Researcher: A proline at the start of a helix marks this site on the target, a carboxymuconolactone decarboxylase family protein from Rhodospirillales. The binder is a 77-residue minibinder.

Target: MHGKLPETPELAAIRARETTIGVPLDYQRDMAEASPGSALRLQEIGRLVRENQSVPEPVAMMAALGATTAEDCGDCVQIYVNLALKAGVDKAMVKAALEHRYSDLPTDLKLGFCFGRTVSENDPMLLEKGQALEARFGRKALVDLALVVALARFYPTVKRALGHSRTCAEAKVKI

Starting design: NYEERIDEFFEELGHDELVEYIVYLFYYLYYRAKYRNEDSPEIEESEEEFFEEAAEVLKGMDREELKELYKILADYL

The two are predicted to dock like this:
């Protein structure tokens, strides 16, 4: 990395996001080169969703984690492992969630994770999980988390469309 | 972890490069907020002067101060 100051403010922002999430964002560099306006919009969509949350951050990150477990993309899962840890979720709880040991999770983290997973899978139980989440955190929180779940799937979709998904499918998740 | 990733990145940059990097983050956030949904708008002379003055202020900060500022800016990305 010697002498590798990002050449532009946009590339500097991408580099900072990589530091936050702990995985490479080469597809976003490709976007910035080919269509700077699209790269900017992708970053803005993410910021707008993150900015407007009405649940504790650990619950939101567990919902995103649950949503990504259906994706065939280890890097995509790794992002939310890292973000859940950054939000203060214990490593043991992240591991329990990924290993489907839901009885080992605090109620609120389990609600988030299961909501995200069932919505992403279009599971018949998604309405029941949504109702449980709403009963605990309110209707506004359910609406805000719906965007969090959609956002967690948004990035893998863009990545696949741009031909970057192959290496992601082979990545191992580290806890 | 996040703190370790910051430290590893910061170690790769000299002090002047770190200042320039943080100015780039300031500029990105300012541009994003001001010119959302617009084609590449022109930068005014007063805006360039502001970022030059900001760089001079940042040069006086030590690396721990710059790291804390970086973390604040990164939260807005």
């Amino acid at each position: 990395m010697h002498g590798k100051l990002p050449e532009t403010p946009e590339l500097a922002a991408i580099r900072a996001r990589e530091t936050t999430i702990g995985v490479p964002l080469d597809y976003q560099r490709d976007m910035a080169e080919a269509s700077p306006g699209s790269a900017l919009r992708l970053q803005e969509i993410g910021r707008l969703v993150r900015e407007n949350q009405s649940v504790p951050e650990p619950v939101a990150m567990m919902a995103a984690l649950g949503a990504t477990t259906a994706e065939d993309c280890g890097d995509c899962v790794q992002i939310y492992v890292n973000l859940a840890l950054k939000a203060g979720v214990d490593k043991a709880m992240v591991k329990a969630a990924l290993e489907h040991r839901y009885s080992d999770l605090p109620t609120d983290l389990k609600l988030g994770f299961c909501f995200g997973r069932t919505v992403s899978e279009n599971d018949p139980m998604l309405l029941e999980k949504g109702q449980a989440l709403e009963a605990r955190f309110g209707r506004k929180a359910l609406v805000d988390l719906a965007l969090v779940v959609a956002l967690a799937r948004f990035y893998p979709t863009v990545k696949r469309a741009l031909g970057h998904s192959r290496t992601c499918a082979e990545a191992k998740v580290k806890i | 972890n996040y703190e370790e990733r910051i430290d590893e990145f910061f170690e790769e940059l000299g002090h002047d490069e770190l200042v320039e990097y943080i100015v780039y983050l300031f500029y990105y956030l300012y541009y994003r907020a001001k010119y959302r949904n617009e084609d590449s708008p022109e930068i005014e002379e007063s805006e360039e002067e502001f970022f030059e003055e900001a760089a001079e202020v940042l040069k006086g900060m030590d690396r721990e101060e710059l790291k804390e500022l970086y973390k604040i800016l990164a939260d807005y990305l």

Modeller: The structures and binding effects here are all inferred by computation, not observed. Replaced residues are the binder's, and the partners they touch are the target's. Each trial is compared with the working design, the best so far.

Researcher: Take glutamine in place of Arg5 and Phe9, and phenylalanine in place of Glu12 and Tyr28. Arg5 hydrogen-bonds to the Thr19 and Thr20 backbone, Phe9 meets Arg15, Glu12 grazes Met1, and Tyr28 covers Pro9, Glu10, Ala13 and Leu40. True or false: predicted binding weakens.

Modeller: True. Phe28 adds Gln43 and Gln9 bonds to Thr19, but the shorter Gln5 loses arginine's backbone bonds, a plausible cost.

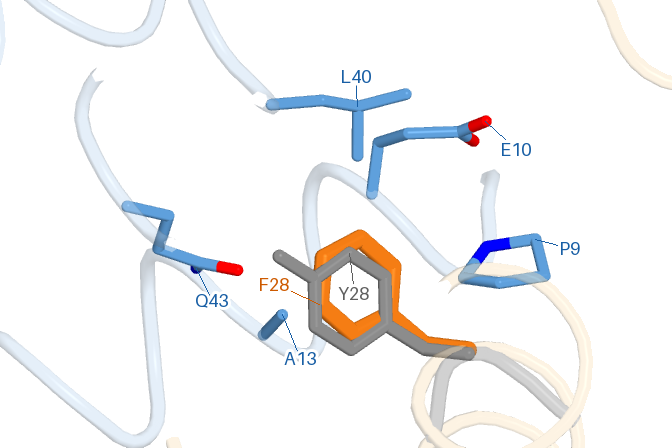
Phenylalanine in place of Tyr28 near Pro9 and Leu40, with the old side chain gray, the new orange and target residues blue. Here and below, any dashes link polar atoms that lie close in one sampled model; the text follows the consensus of the predictions, so the two can differ.

Researcher: Try isoleucine in place of Leu25, which touches Ala12 and Ala16, glutamine in place of Arg32, which pairs with Glu44 near Arg47, and phenylalanine in place of Tyr28. Is this a stronger binder?

Modeller: No, it is predicted to be weaker. Gln32 bonds to Gln43 and Arg47, but Ile25 misses Ala16 and the binder's Tyr21 loses its backbone bonds, perhaps outweighing the gain.

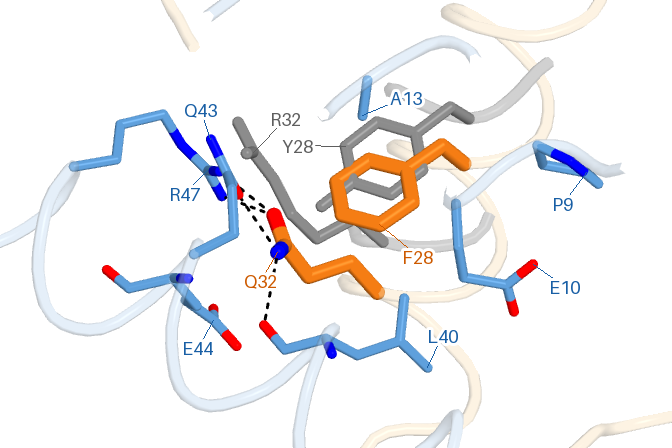
Phenylalanine in place of Tyr28 and glutamine in place of Arg32, near Leu40, Gln43 and Arg47.

Researcher: Consider asparagine in place of Tyr24, phenylalanine in place of Tyr28, lysine in place of Tyr31 and alanine in place of Arg32. Tyr24 spans Glu7, Thr8, Pro9 and Ala12, while Tyr31 has no steady partner. Is less affinity retained?

Modeller: No, predicted affinity rises, and this becomes the working design. Asn24 keeps Pro9, Phe28 adds Ala39 and Gln43, and Lys31 forms a salt bridge with Glu10. That pairing may help, as may removing a positive charge beside Arg47, but no replacement is isolated.

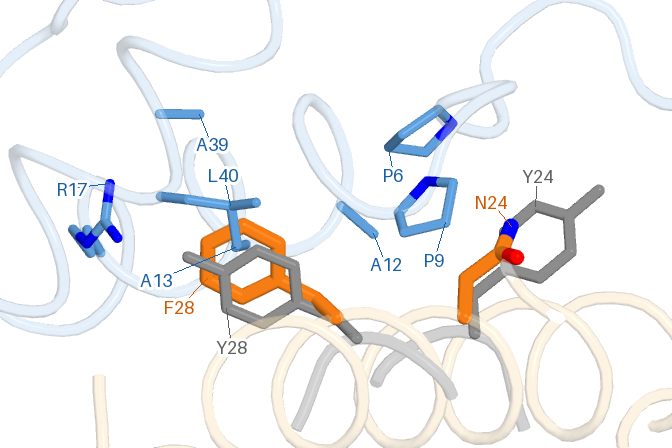
Phenylalanine in place of Tyr28 and asparagine in place of Tyr24, near Pro9, Ala13 and Leu40.

Researcher: Now take glutamate in place of Tyr21 and Ser46, and leucine in place of Tyr27. Tyr21 touches Leu5 and Pro6 and bonds to the Ala12 and Ala16 backbone, Tyr27 meets Pro9, and Ser46 has no partner. True or false: modelled binding suffers.

Modeller: False, it improves, and all three are carried forward. Leu27 keeps Pro9 and Glu46 makes no steady contact. Glu21 forms a salt bridge with Arg15, the likeliest contributor.

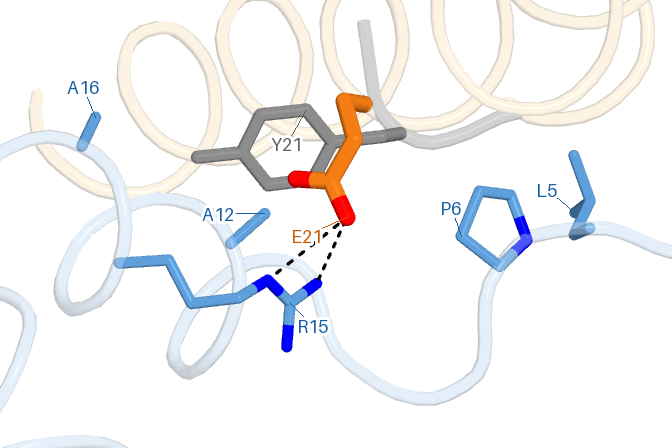
Glutamate in place of Tyr21, near Ala12, Arg15 and Ala16.

Researcher: Try asparagine in place of Phe28, glutamate in place of Lys31 and aspartate in place of Glu52. Phe28 covers the Pro9 and Leu40 patch, Lys31 pairs with Glu10, and Glu52 has no partner. Is binding stronger?

Modeller: No, it is predicted to be far weaker. Asn28 bonds to Gln43 but leaves Leu40, and Glu31 sits near Glu10. Lost nonpolar cover and charge repulsion probably both matter.

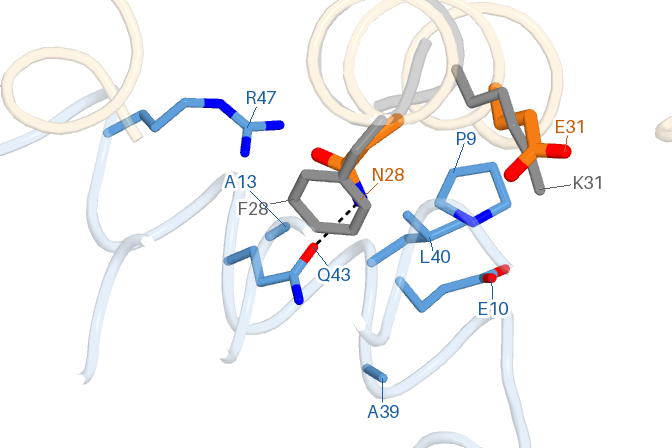
Asparagine in place of Phe28 and glutamate in place of Lys31, near Glu10 and Leu40.

Researcher: Consider asparagine in place of Tyr2, aspartate in place of Asn24 and histidine in place of Tyr35. These touch Thr20 and Lys86, Pro9, and marginally Leu40, respectively. Is less affinity retained?

Modeller: Yes, far less is predicted. Those contacts persist, and although the binder's Asp39 loses its backbone bond to Gly37, the size of the drop is unexplained.

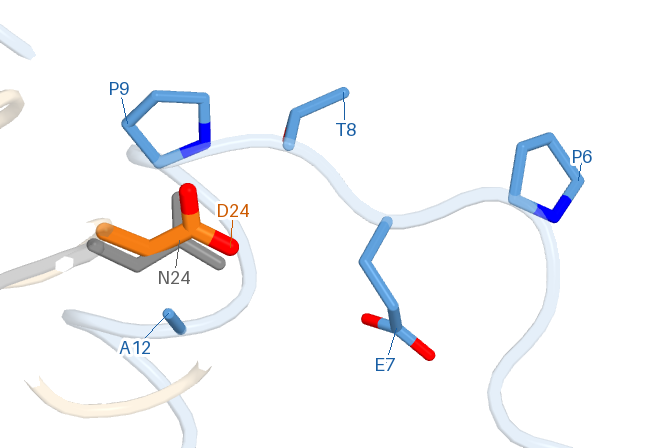
Aspartate in place of Asn24, near Glu7 and Pro9.

Researcher: Take alanine in place of Arg5, leucine in place of Lys31 and glycine in place of Ala32. Arg5 holds the threonines, Lys31 holds Glu10, and Ala32 meets Leu40, Gln43 and Glu44. True or false: predicted binding weakens.

Modeller: True, greatly. Leu31 meets Pro9, while Ala5 and Gly32 only skim the target. Losing the backbone bonds and the salt bridge likely hurts, and glycine may loosen the helix.

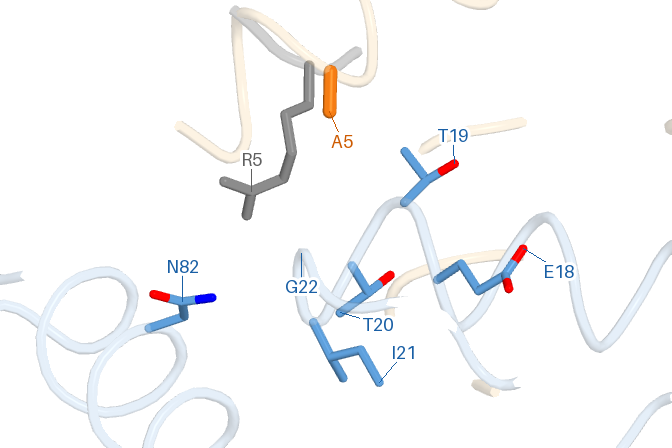
Alanine in place of Arg5, near Thr19, Thr20 and Gly22.

Researcher: Try leucine in place of Tyr2 and Tyr76, tyrosine in place of Leu25 and threonine in place of Arg36. Tyr2 meets Thr20 and Lys86, Tyr76's backbone bonds to Gln43, Leu25 covers Ala12, Ala13 and Ala16, and Arg36 pairs with Glu44. Is binding stronger?

Modeller: No, far weaker in the prediction. Leu2 keeps its partners, but Leu76 loses contact and Thr36 lacks the salt bridge. Tyr25 leaves Ala12 and may be too bulky for the alanine patch.

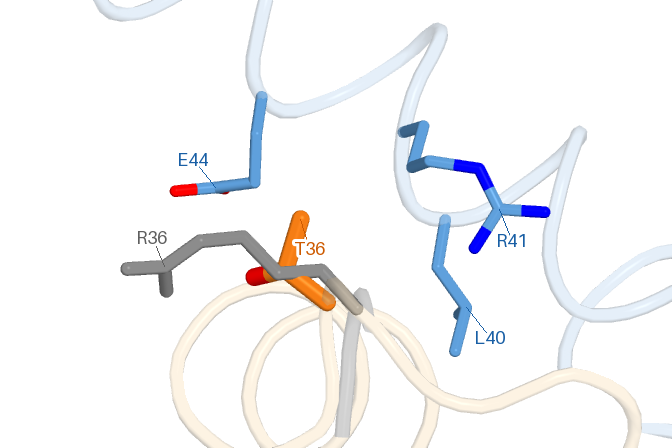
Threonine in place of Arg36, near Leu40, Arg41 and Glu44.

Researcher: Consider lysine in place of Glu20 and Arg36, glycine in place of Asn24 and arginine in place of Ala32. Glu20 has no steady partner, Asn24 meets Pro9, and Ala32 and Arg36 touch Leu40 and Glu44. Is less affinity retained?

Modeller: Yes, the predicted loss is large. Lys20 and Gly24 make only glancing contact. Arg32 takes over the Glu44 salt bridge but approaches Arg47, so repulsion may contribute.

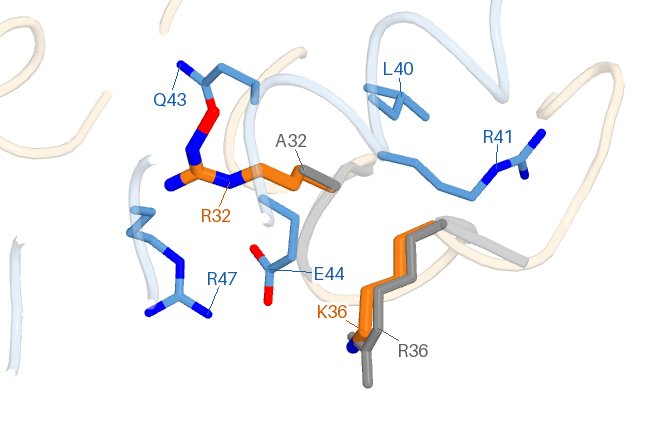
Arginine in place of Ala32 and lysine in place of Arg36, near Glu44 and Arg47.

Researcher: Take leucine in place of Phe9, tyrosine in place of Asn24 and serine in place of Glu38. Phe9 grazes Thr19, Asn24 meets Pro9, and Glu38's backbone bonds to Arg41. True or false: modelled binding suffers.

Modeller: True, by a wide margin. Yet Leu9 reaches Arg15, Tyr24 adds Thr8 and Ala12, and Ser38 keeps the bond. Contacts offer little explanation.

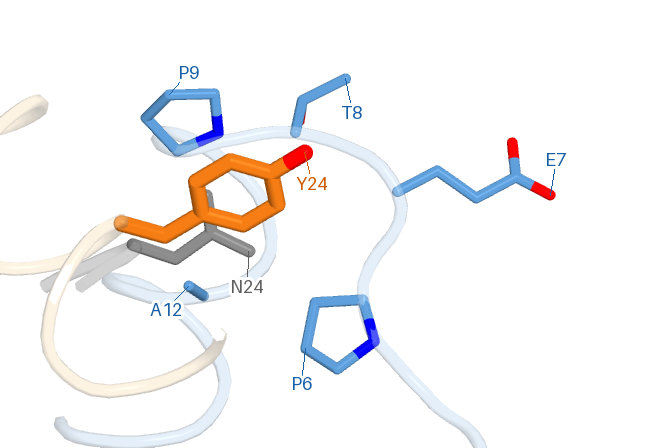
Tyrosine in place of Asn24, near Thr8, Pro9 and Ala12.

Researcher: Try arginine in place of Glu21 and Tyr70, glutamate in place of Asp39 and isoleucine in place of Leu77. Glu21 pairs with Arg15, Tyr70 meets Ala16, Asp39 bonds to Gly37, and Leu77's backbone bonds to Arg17 and Arg50. Is binding stronger?

Modeller: No, it is computed to be far weaker. The binder shifts, losing the Ala16 contact and the Gly37 and Arg17 bonds. Arg21 pairs with Glu7 but sits near Arg15, whose like charge may encourage the shift.

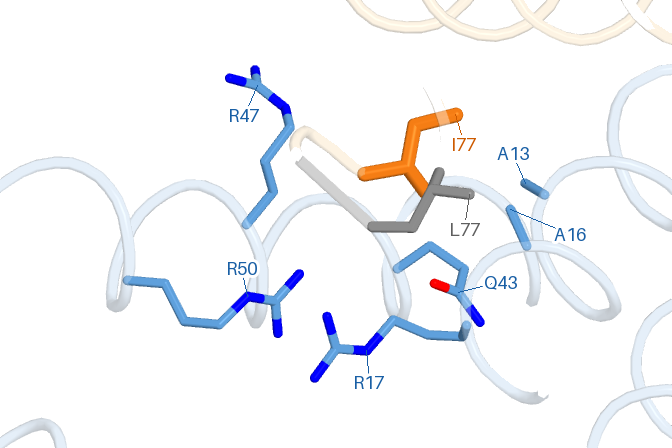
Isoleucine in place of Leu77, near Ala13, Arg17 and Arg50.

Researcher: Consider isoleucine in place of Lys31, glutamine in place of Arg36 and serine in place of Glu38. Lys31 pairs with Glu10, Arg36 with Glu44, and the backbones of Arg36 and Glu38 bond to Arg41. Is less affinity retained?

Modeller: Yes, far less is expected. All three newcomers only brush the target. Both salt bridges and those backbone bonds vanish, probably loosening this end of the interface.

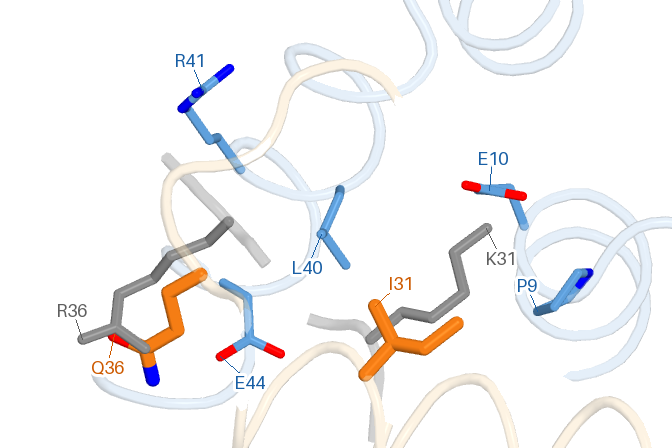
Glutamine in place of Arg36 and isoleucine in place of Lys31, near Glu10, Arg41 and Glu44.

Researcher: Take glutamine in place of Arg36 again, with valine in place of Leu25, on the alanine patch, and serine in place of Leu77, which touches Ala13, Arg17 and Arg50. True or false: predicted binding weakens.

Modeller: False, it is about the same, and the working design stays. Val25 keeps Ala12, Ser77 keeps Arg17, and Gln36 keeps its backbone bond to Arg41. The Glu44 salt bridge thus seems dispensable, which points toward the other replacements in the previous trial.

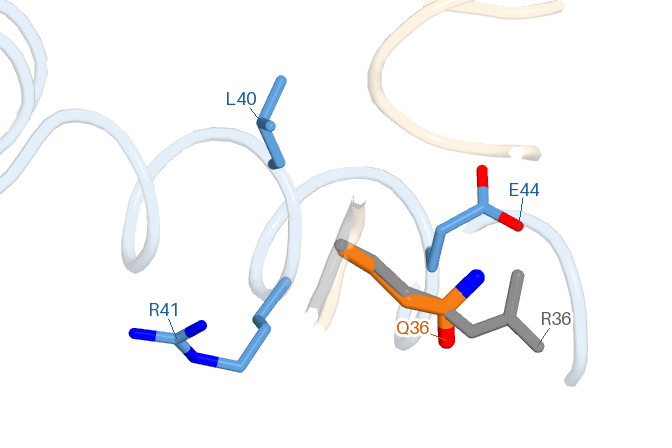
Glutamine in place of Arg36, near Leu40, Arg41 and Glu44.

Researcher: Try alanine in place of Glu21, isoleucine in place of Leu27, aspartate in place of Ala32 and tyrosine in place of Pro41. Their partners are, in order, Arg15, Pro9, the patch around Glu44, and Pro36 with Leu40. Is binding stronger?

Modeller: No, the prediction is far weaker. Ile27 keeps Pro9 and Tyr41 keeps Leu40, but Ala21 cannot pair with Arg15. Asp32 pairs with Arg47 yet approaches Glu44, suggesting that either charge here meets a like one.

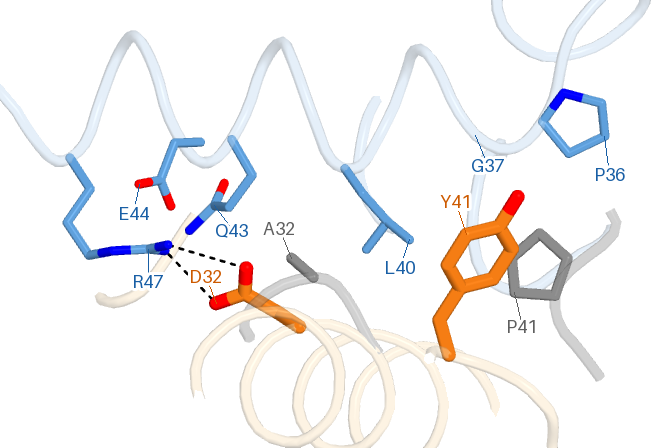
Aspartate in place of Ala32 and tyrosine in place of Pro41, near Leu40, Glu44 and Arg47.

Researcher: Consider phenylalanine in place of Tyr2, on Thr20 and Lys86, threonine in place of the unpartnered Glu20, and tyrosine in place of Asn24, on Pro9. Is less affinity retained?

Modeller: Yes, predicted affinity falls steeply. Phe2 keeps its partners and Tyr24 adds Pro6, Thr8 and Ala12, so contacts don't explain it. Both variants restoring Tyr24 fare badly, hinting that a smaller residue suits this spot.

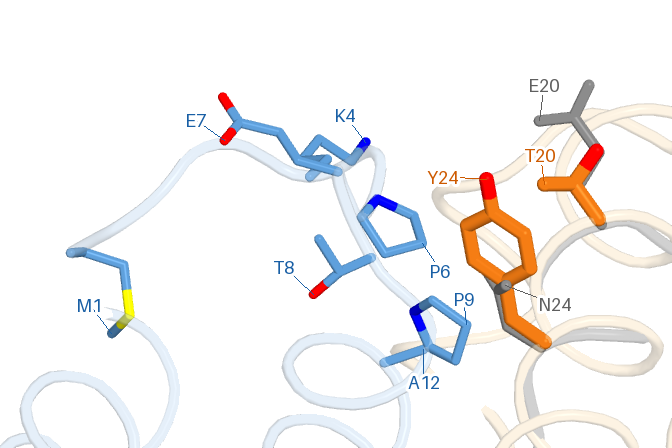
Tyrosine in place of Asn24 and threonine in place of Glu20, near Pro6, Thr8 and Pro9.

Researcher: Take glutamate in place of Arg5, leucine in place of Phe9 and lysine in place of Leu25. Arg5 holds the threonines, Phe9 grazes Thr19, and Leu25 covers the alanines. True or false: modelled binding suffers.

Modeller: True, severely, and no reliable bound arrangement emerges. Glutamate cannot donate arginine's hydrogen bonds, and lysine would put charge against a nonpolar patch. Either could be responsible.

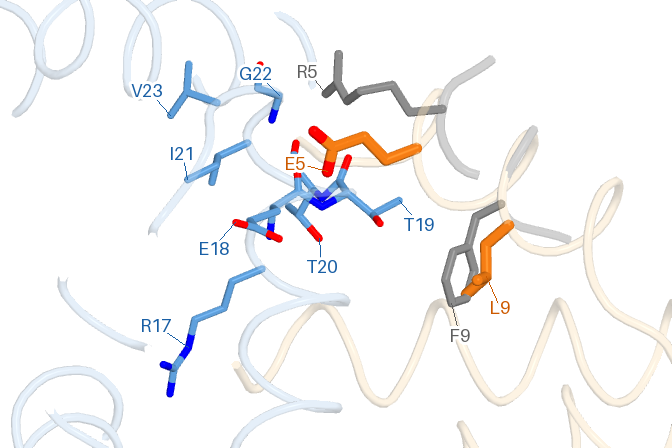
Glutamate in place of Arg5 and leucine in place of Phe9, overlaid on the working design's pose near Thr19 and Thr20.

Researcher: Which design is best overall?

Modeller: The one from the fourth trial, carrying Glu21, Asn24, Leu27, Phe28, Lys31, Ala32 and Glu46. It is predicted to bind far better than the start, with a confidently modelled interface.

Final design: NYEERIDEFFEELGHDELVEEIVNLFLFLYKAAKYRNEDSPEIEEEEEEFFEEAAEVLKGMDREELKELYKILADYL

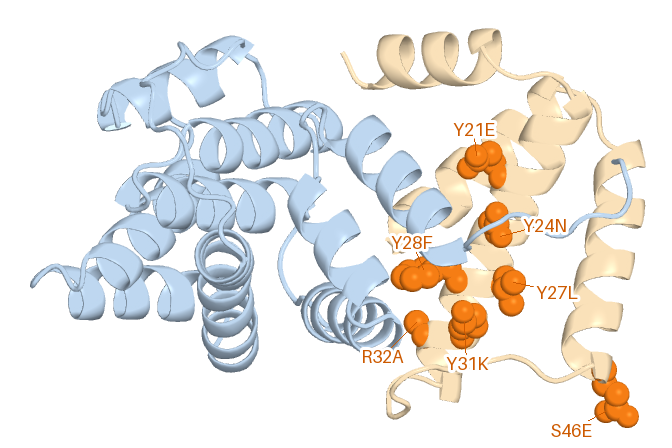
The whole final complex, with the target pale blue, the binder pale orange and the changed side chains as orange spheres.

Researcher: What does this target want from a binder?

Modeller: Replacements come in groups, so single credits are inferences. The predictions favor a nonpolar center, with the binder's Phe28 over Pro9 and Leu40, and leucine or valine at position 25 against the alanine patch. Around it they favor Lys31 facing Glu10, Glu21 facing Arg15, and Arg5 bonding to the Thr19 and Thr20 backbone. The binder's loop at 36 to 39 adds backbone bonds to Arg41 and Gly37, and position 36 tolerates glutamine. They favor modest, neutral side chains at binder positions 24 and 32, and disfavor glycine there, bulk or charge at 25, and like charges facing the target's Glu10, Arg15, Glu44 or Arg47.